The target was a group-specific protein from Bacillus.

Target sequence: MKVQRIQEKIDKLYYWDAWVTKLACDYFGDEVILIFKDGDDDVTLQFSGCYKIDFKHSMGYVKEKPIKTFTHEQLPYFLHDIEIGEIEKEGLKLYTCKIIMPPMNLEIWCKDIKIER

Starting binder: SEREEFLELIEFVKREIKSFEGQDKARDKIRAFFAKYGKSREKNFKIAKALFRGKPTEEVLKLLN

The predicted pose of the binder on its target:
Amino acid sequence: MKVQRIQEKIDKLYYWDAWVTKLACDYFGDEVILIFKDGDDDVTLQFSGCYKIDFKHSMGYVKEKPIKTFTHEQLPYFLHDIEIGEIEKEGLKLYTCKIIMPPMNLEIWCKDIKIER
Amino acid sequence: SEREEFLELIEFVKREIKSFEGQDKARDKIRAFFAKYGKSREKNFKIAKALFRGKPTEEVLKLLN
């Protein structure tokens, strides 16, 4: 199963507690990029052909200090879990990717997932 | 003992992973456990994954060996 192969590749990144430094959407959400640290290296997850992007973000109340003013060392986003699945909707087969990285949870439905190191 | 502390960790994480604040507390506890009893990078990852996925306690205990 291709889902299992992708999950195994992601698990071998040993991503637990990795520091997330970027989450971005391009092309009106057709692409999503997530970057996290592996020691001194960056690991990029690129999601292409996105049909759904759902995220919940719940920062504690910080009136004087928006996230854009944080240095990378102040960012509070660390990876807890990445679960790859699949869904079929109206004849279309898509990957699902559920990511837990408080204070944010993500769910992405997409055609392709690339891992770049 | 390591096993007793690991059992306490399993139960703590199961209670706490339901909210963002609890997930942060669980992260802190897991980091403390690994600082004290840490294994290889691969084994620590398998343990953390099992904890956050809510696997059965007996299954998670086997990961200590």

Every structure and outcome described here was computed, and none was measured in an experiment.

If Phe45Arg were made in the starting binder, which served as the first parent, binding would probably be severely compromised. Phe45, on helix 3, had rested against target Asp11, Tyr14, Tyr15 and Trp16. The mutant could not be placed reliably on the target, perhaps because a flexible, charged side chain suited this largely aromatic patch poorly.

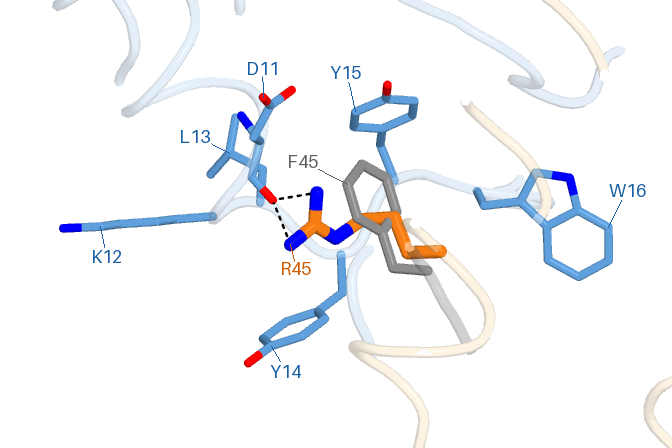
Phe45Arg beside target Asp11, Tyr14, Tyr15 and Trp16, with the old side chain in gray, the new one in orange and target residues in blue. Here and below, any dashes link polar atoms that lie close in one sampled model; the text counts only contacts that most of the models share.

The Ala48Met+Arg53Tyr mutant showed greatly diminished predicted binding. On the parent's helix 3, Ala48 touched target Trp16, while Arg53 formed a salt bridge with target Asp81 and lay against Glu83. No dependable complex emerged, so crowding at the tryptophan and loss of the charge pair both remained possible causes.

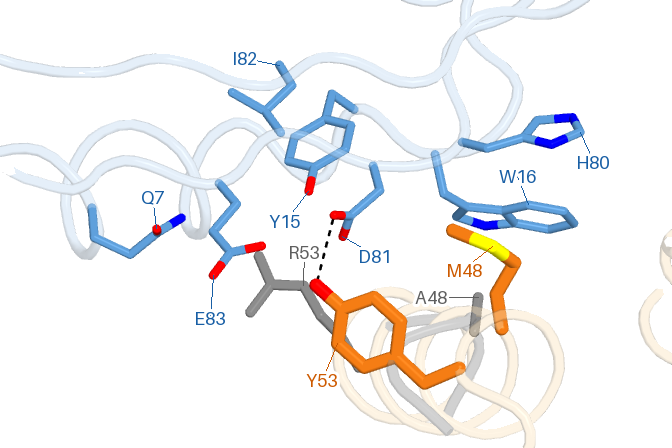
Ala48Met+Arg53Tyr with target Trp16, His80, Asp81 and Glu83.

With Gln23Met+Arg41Val introduced, the computed affinity held steady, and the parent was kept. On helix 2, Met23 retained the glutamine's contact with target Pro102 and also reached His80 and Ile100. On helix 3, Val41 still touched target Tyr14 but lost the salt bridge to Asp38, and binder Arg31 stopped packing against target Asp17. These changes may have cancelled out, or each may have mattered little.

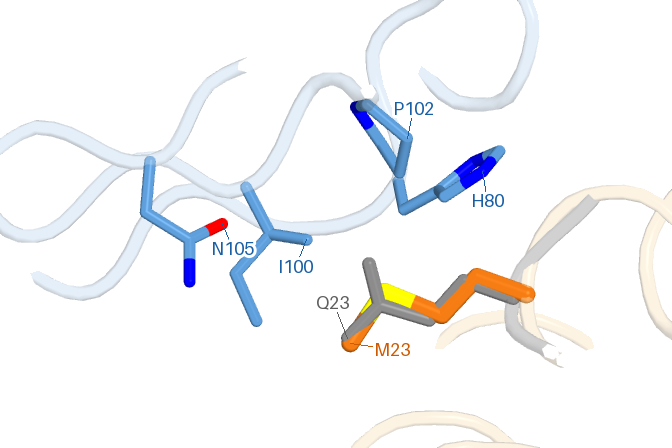
Gln23Met near target His80, Ile100 and Pro102.

If Phe45Leu were made, binding would probably be badly impaired. The binder had no well-defined position on the target, although leucine preserved the hydrophobic character of the site. This suggested that the patch around target Tyr14, Tyr15 and Trp16 needed the size and flat face of an aromatic ring.

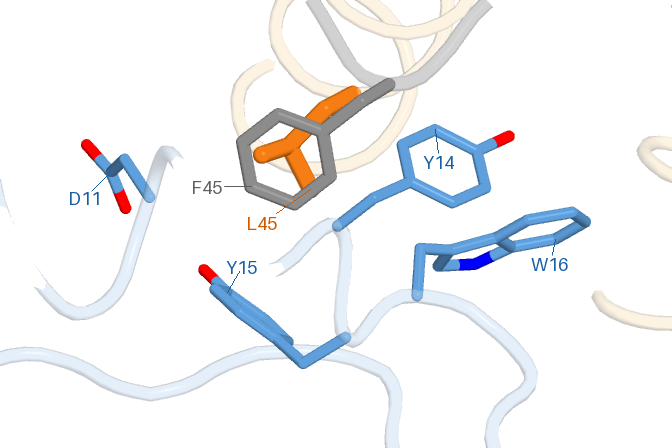
Phe45Leu among target Asp11, Tyr14, Tyr15 and Trp16.

In the Arg41Thr mutant, predicted binding was preserved, and the parent stayed in place. Like valine, threonine kept the contact with target Tyr14 and gave up the salt bridge to Asp38, and binder Arg31 again lost its packing against target Asp17. The Asp38 bridge therefore seemed dispensable, as charge pairs exposed to water often are.

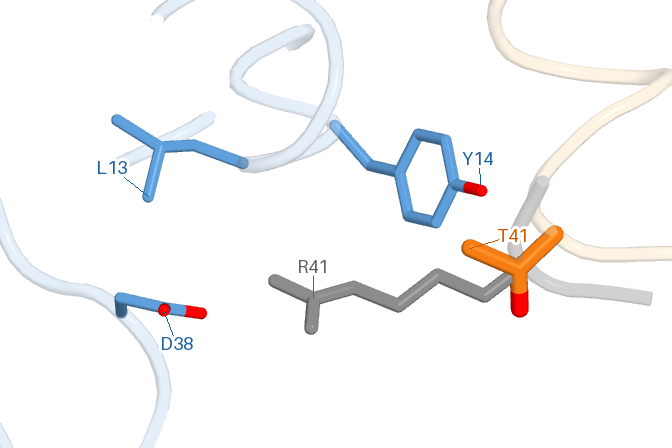
Arg41Thr with target Leu13, Tyr14 and Asp38.

With Glu42Leu+Ala48Met introduced, the modelled affinity fell sharply. Glu42, on helix 3, had leaned on target Tyr14, and Ala48 on target Trp16, but the new contacts were too uncertain to read. Ala48Met had now appeared in two poor designs, which cast suspicion on it without isolating it.

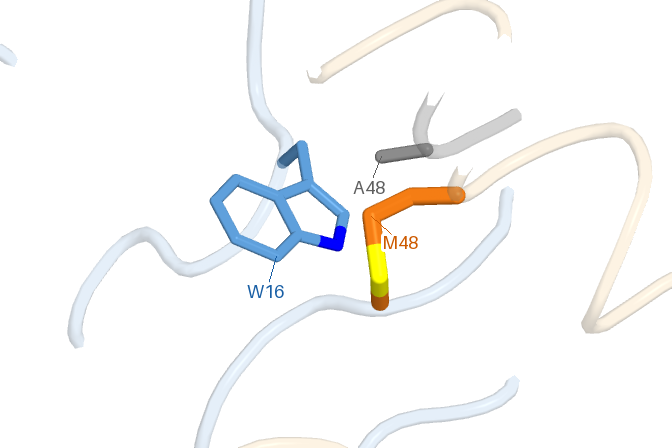
Ala48Met next to target Trp16.

If Glu42Pro+Phe45Arg were made, binding would probably be much weaker. No trustworthy bound arrangement was found. Phe45Arg had done comparable damage alone, so losing the ring could account for the result, and any distortion of helix 3 by the proline could not be judged.

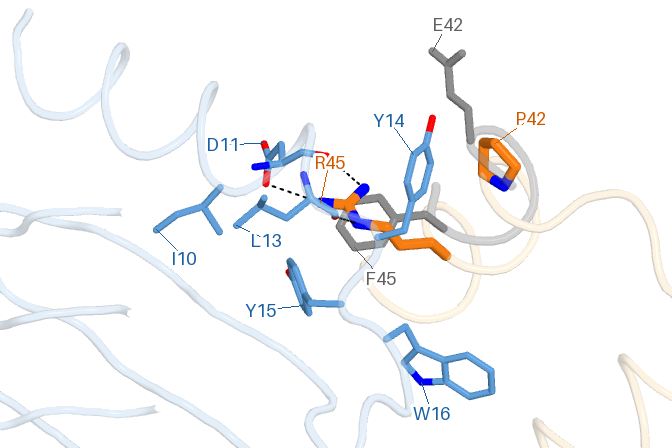
Glu42Pro+Phe45Arg beside target Asp11, Tyr14, Tyr15 and Trp16.

The Phe20Gln mutant was predicted to bind about as well as the parent and was not carried forward. Phe20, on helix 2, had covered target Ser58 and the stretch from Pro102 to Asn105. Glutamine packed only against target Pro102 and Pro103 but hydrogen-bonded to the backbone of Lys56 and Pro103, apparently an even trade.

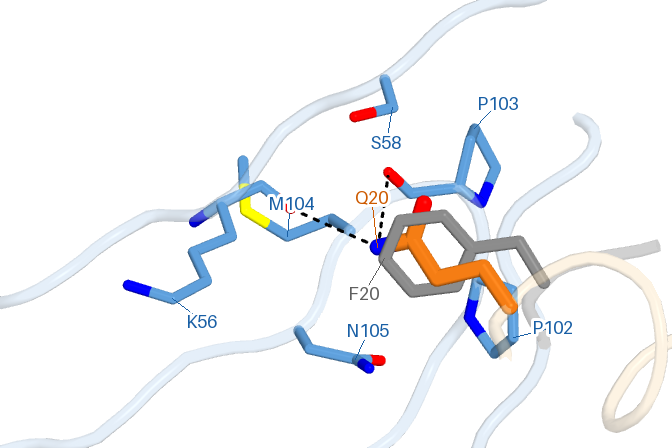
Phe20Gln with target Lys56, Ser58 and Pro102 to Asn105.

With Phe45Ile+Arg53Met introduced, the expected affinity dropped steeply. The mutations removed both the ring against the target's aromatic patch and the charge paired with its Asp81, leaving no credible model of the complex. The result matched the other Phe45 replacements, though the share due to Arg53Met was unknown.

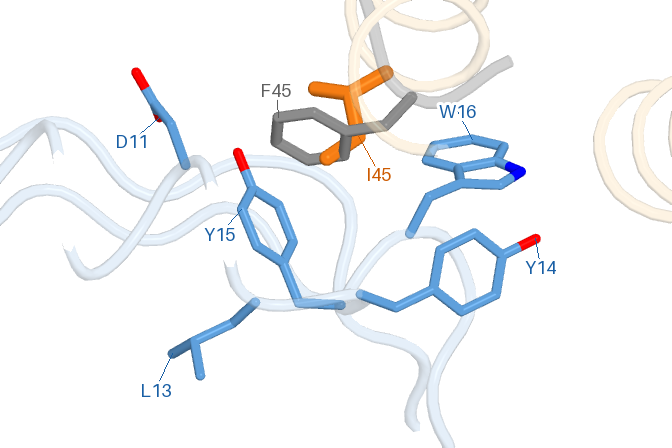
Phe45Ile near target Asp11, Tyr14, Tyr15 and Trp16.

If Arg31Ser+Phe45Thr were made, binding would probably be heavily compromised. Arg31, on helix 2, had formed a salt bridge with target Asp17, which serine could not replace, and threonine offered far less surface than Phe45. The binder's placement was again unresolved, and the two effects could not be separated.

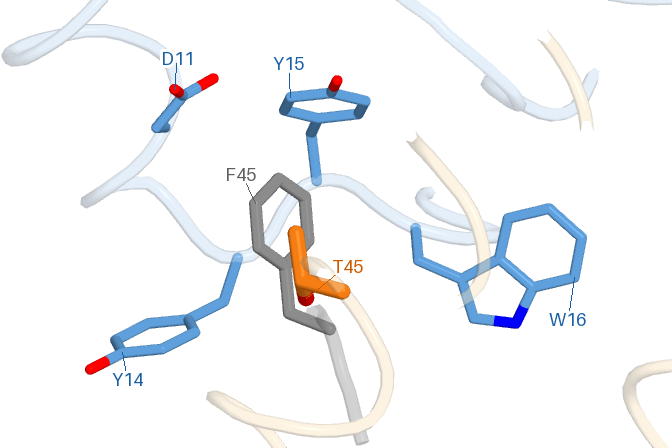
Phe45Thr facing target Asp11, Tyr14, Tyr15 and Trp16.

The Glu16Gln+Phe52Tyr mutant showed enhanced predicted binding and became the parent. Phe52, on helix 3, had touched target Trp16 and His80, whereas tyrosine lay against His80 and Asp81 and hydrogen-bonded to His80. Binder Gln23 also gained contact with target Ile100, and binder Asp24 with target Pro102. Position 16, on helix 1, made no lasting contact in either form, so the new hydroxyl was the likelier cause, although it was not tested alone.

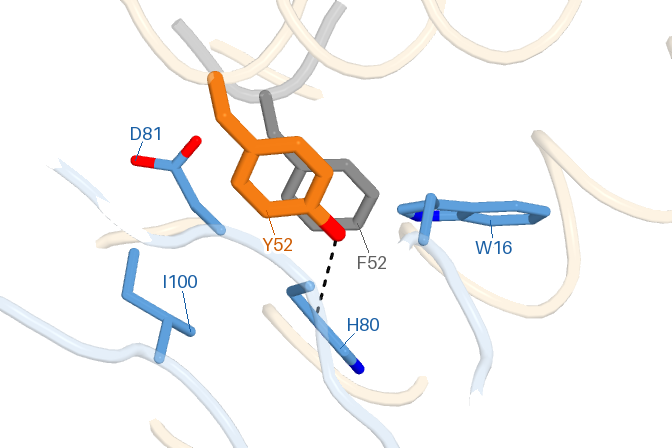
Phe52Tyr with target Trp16, His80 and Asp81.

With Ala48Ser+Tyr52Phe introduced, the computed affinity fell far below that of the new parent. Ser48 still touched target Trp16, but restoring Phe52 removed the hydrogen bond to target His80. The recently gained contacts of binder Gln23 and Asp24 vanished, as did the packing of binder Lys49 against target Asp11. The loss exceeded the earlier gain, hinting that a polar serine against the tryptophan carried its own cost.

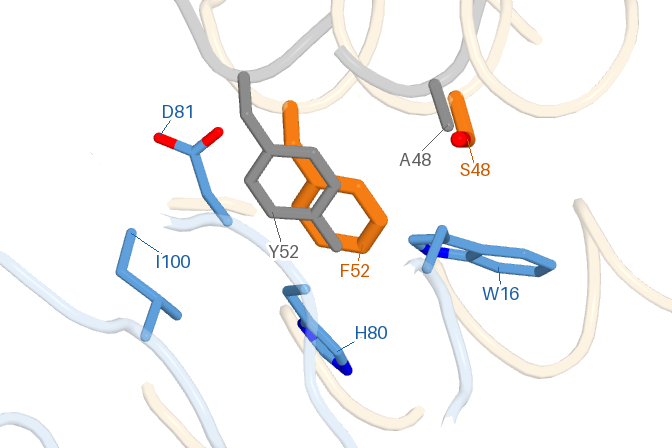
Ala48Ser+Tyr52Phe beside target Trp16, His80 and Asp81.

If Ala48Trp were made, binding would probably suffer greatly. The new indole touched target Trp16 and His80 and hydrogen-bonded to the His80 backbone. However, binder Phe20 lost target Lys56 and Ser58, and binder Gln23 lost target Ile100. The bulky ring may have won its local contacts by levering helix 2 out of position.

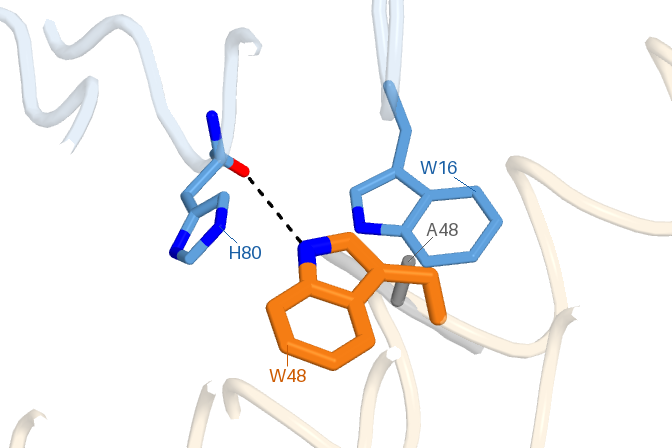
Ala48Trp with target Trp16 and His80.

In the Lys49Arg+Tyr52Trp mutant, modelled binding was strongly diminished. On helix 3, Arg49 kept the salt bridge to target Asp11 but not the lysine's packing there. Trp52 reached target Ile100 while forfeiting the hydrogen bond to His80, and binder Phe20, Gln23 and Asp24 lost target Pro103, Ile100 and Pro102, respectively. An oversized ring at position 52 was a plausible cause, but Arg49 could have contributed.

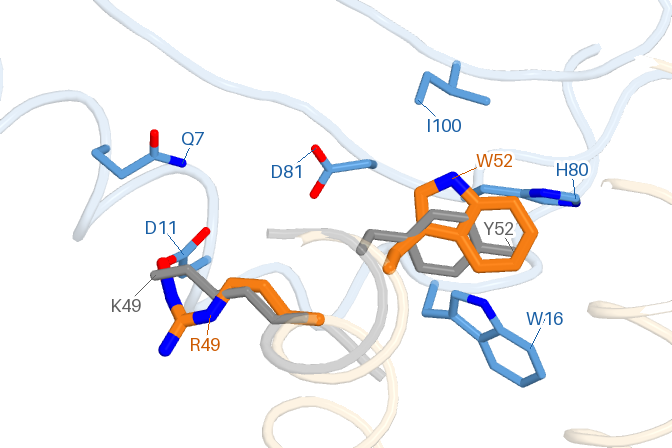
Lys49Arg+Tyr52Trp near target Asp11, His80, Asp81 and Ile100.

With Gln23Arg introduced, the predicted affinity fell. Arginine stayed against target Ile100 but left Pro102. Binder Asp24 also lost that proline, and binder Phe20 lost target Lys56 and Ser58, although binder Tyr52 gained target Trp16. Since methionine had been tolerated here in a double mutant, the charge seemed a likelier problem than length alone.

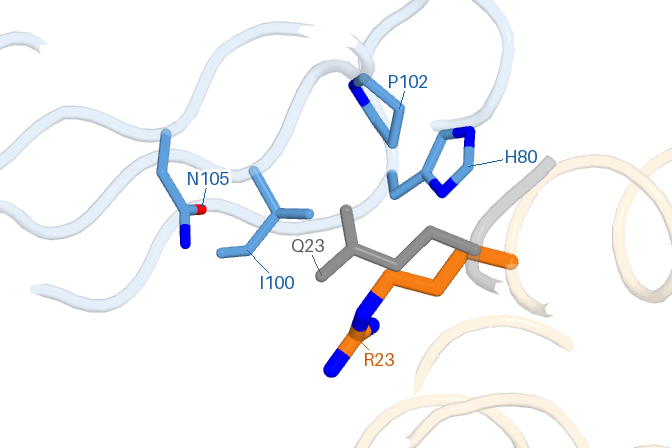
Gln23Arg among target His80, Ile100, Pro102 and Asn105.

If Arg27Phe were made, binding would probably be improved, and this design became the parent. Arg27, on helix 2, had paired with target Asp17 and touched Phe78 and His80. Phenylalanine gave up the salt bridge but lay against all of these and target Trp16, so a ring appeared to suit the aromatic surroundings better. Binder Gln23 gained a hydrogen bond to target Asn105, and binder Arg41 one to the backbone of target Leu13. Meanwhile, binder Phe20 lost target Pro102 and Met104, and binder Arg53 its packing against target Asp81.

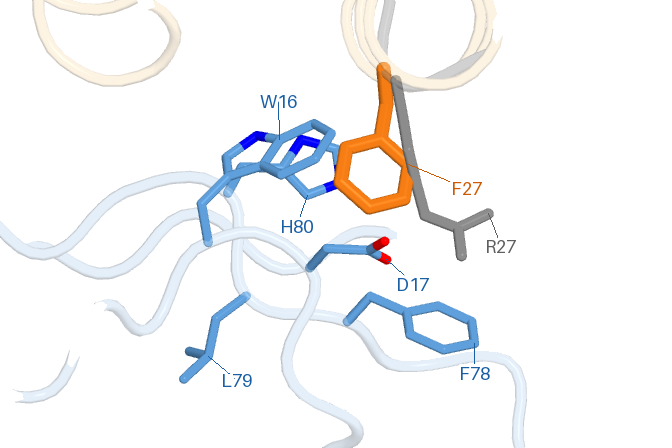
Arg27Phe with target Trp16, Asp17, Phe78 and His80.

The Phe6Leu+Phe20Pro mutant showed enhanced computed binding, and both mutations were kept. Position 6, on helix 1, had no consistent target contact before or after. Phe20 had rested on target Lys56, Ser58 and Asn105, whereas proline only grazed target Pro102 and Asn105. The contacts did not explain the gain, and neither mutation could be credited alone.

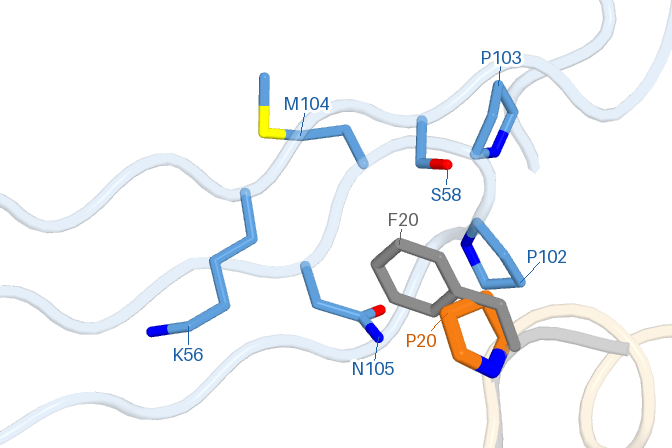
Phe20Pro near target Lys56, Ser58, Pro102 and Asn105.

The best design carried Phe6Leu+Glu16Gln+Phe20Pro+Arg27Phe+Phe52Tyr and was predicted to bind far better than the starting binder, with a confidently modelled interface.

Final binder: SEREELLELIEFVKRQIKSPEGQDKAFDKIRAFFAKYGKSREKNFKIAKALYRGKPTEEVLKLLN

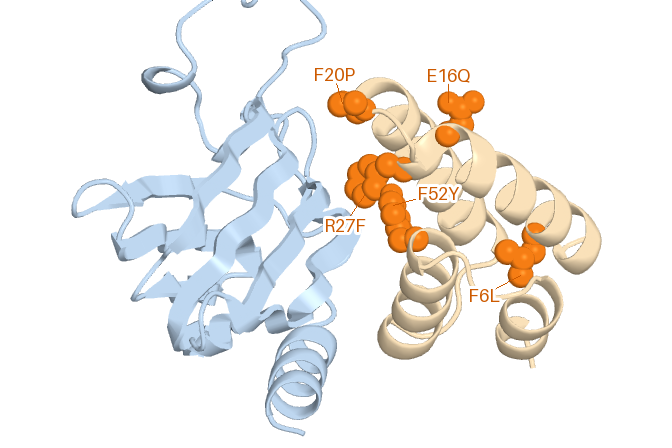
The final complex, with the target in pale blue, the binder in pale orange and side chains that differ from the start as orange spheres.

Overall, the predictions favored a binder whose helices 2 and 3 surrounded target Trp16 with nonpolar side chains: phenylalanine at positions 27 and 45, a small alanine at 48, and Ile30 and Phe34, which were never varied. They also favored designs with tyrosine at 52, hydrogen-bonded to target His80, and a neutral residue such as glutamine at 23. Binder Arg31, Lys49 and Arg53 retained salt bridges to target Asp11 (Lys49), Asp17 (Arg31) and Asp81 (Arg53), though none was mutated alone, while the charge at binder position 41 and the ring at 20 appeared optional. The predictions argued against replacing Phe45, enlarging Ala48 or placing arginine at 23 and, less certainly, against serine at 48 or tryptophan at 52.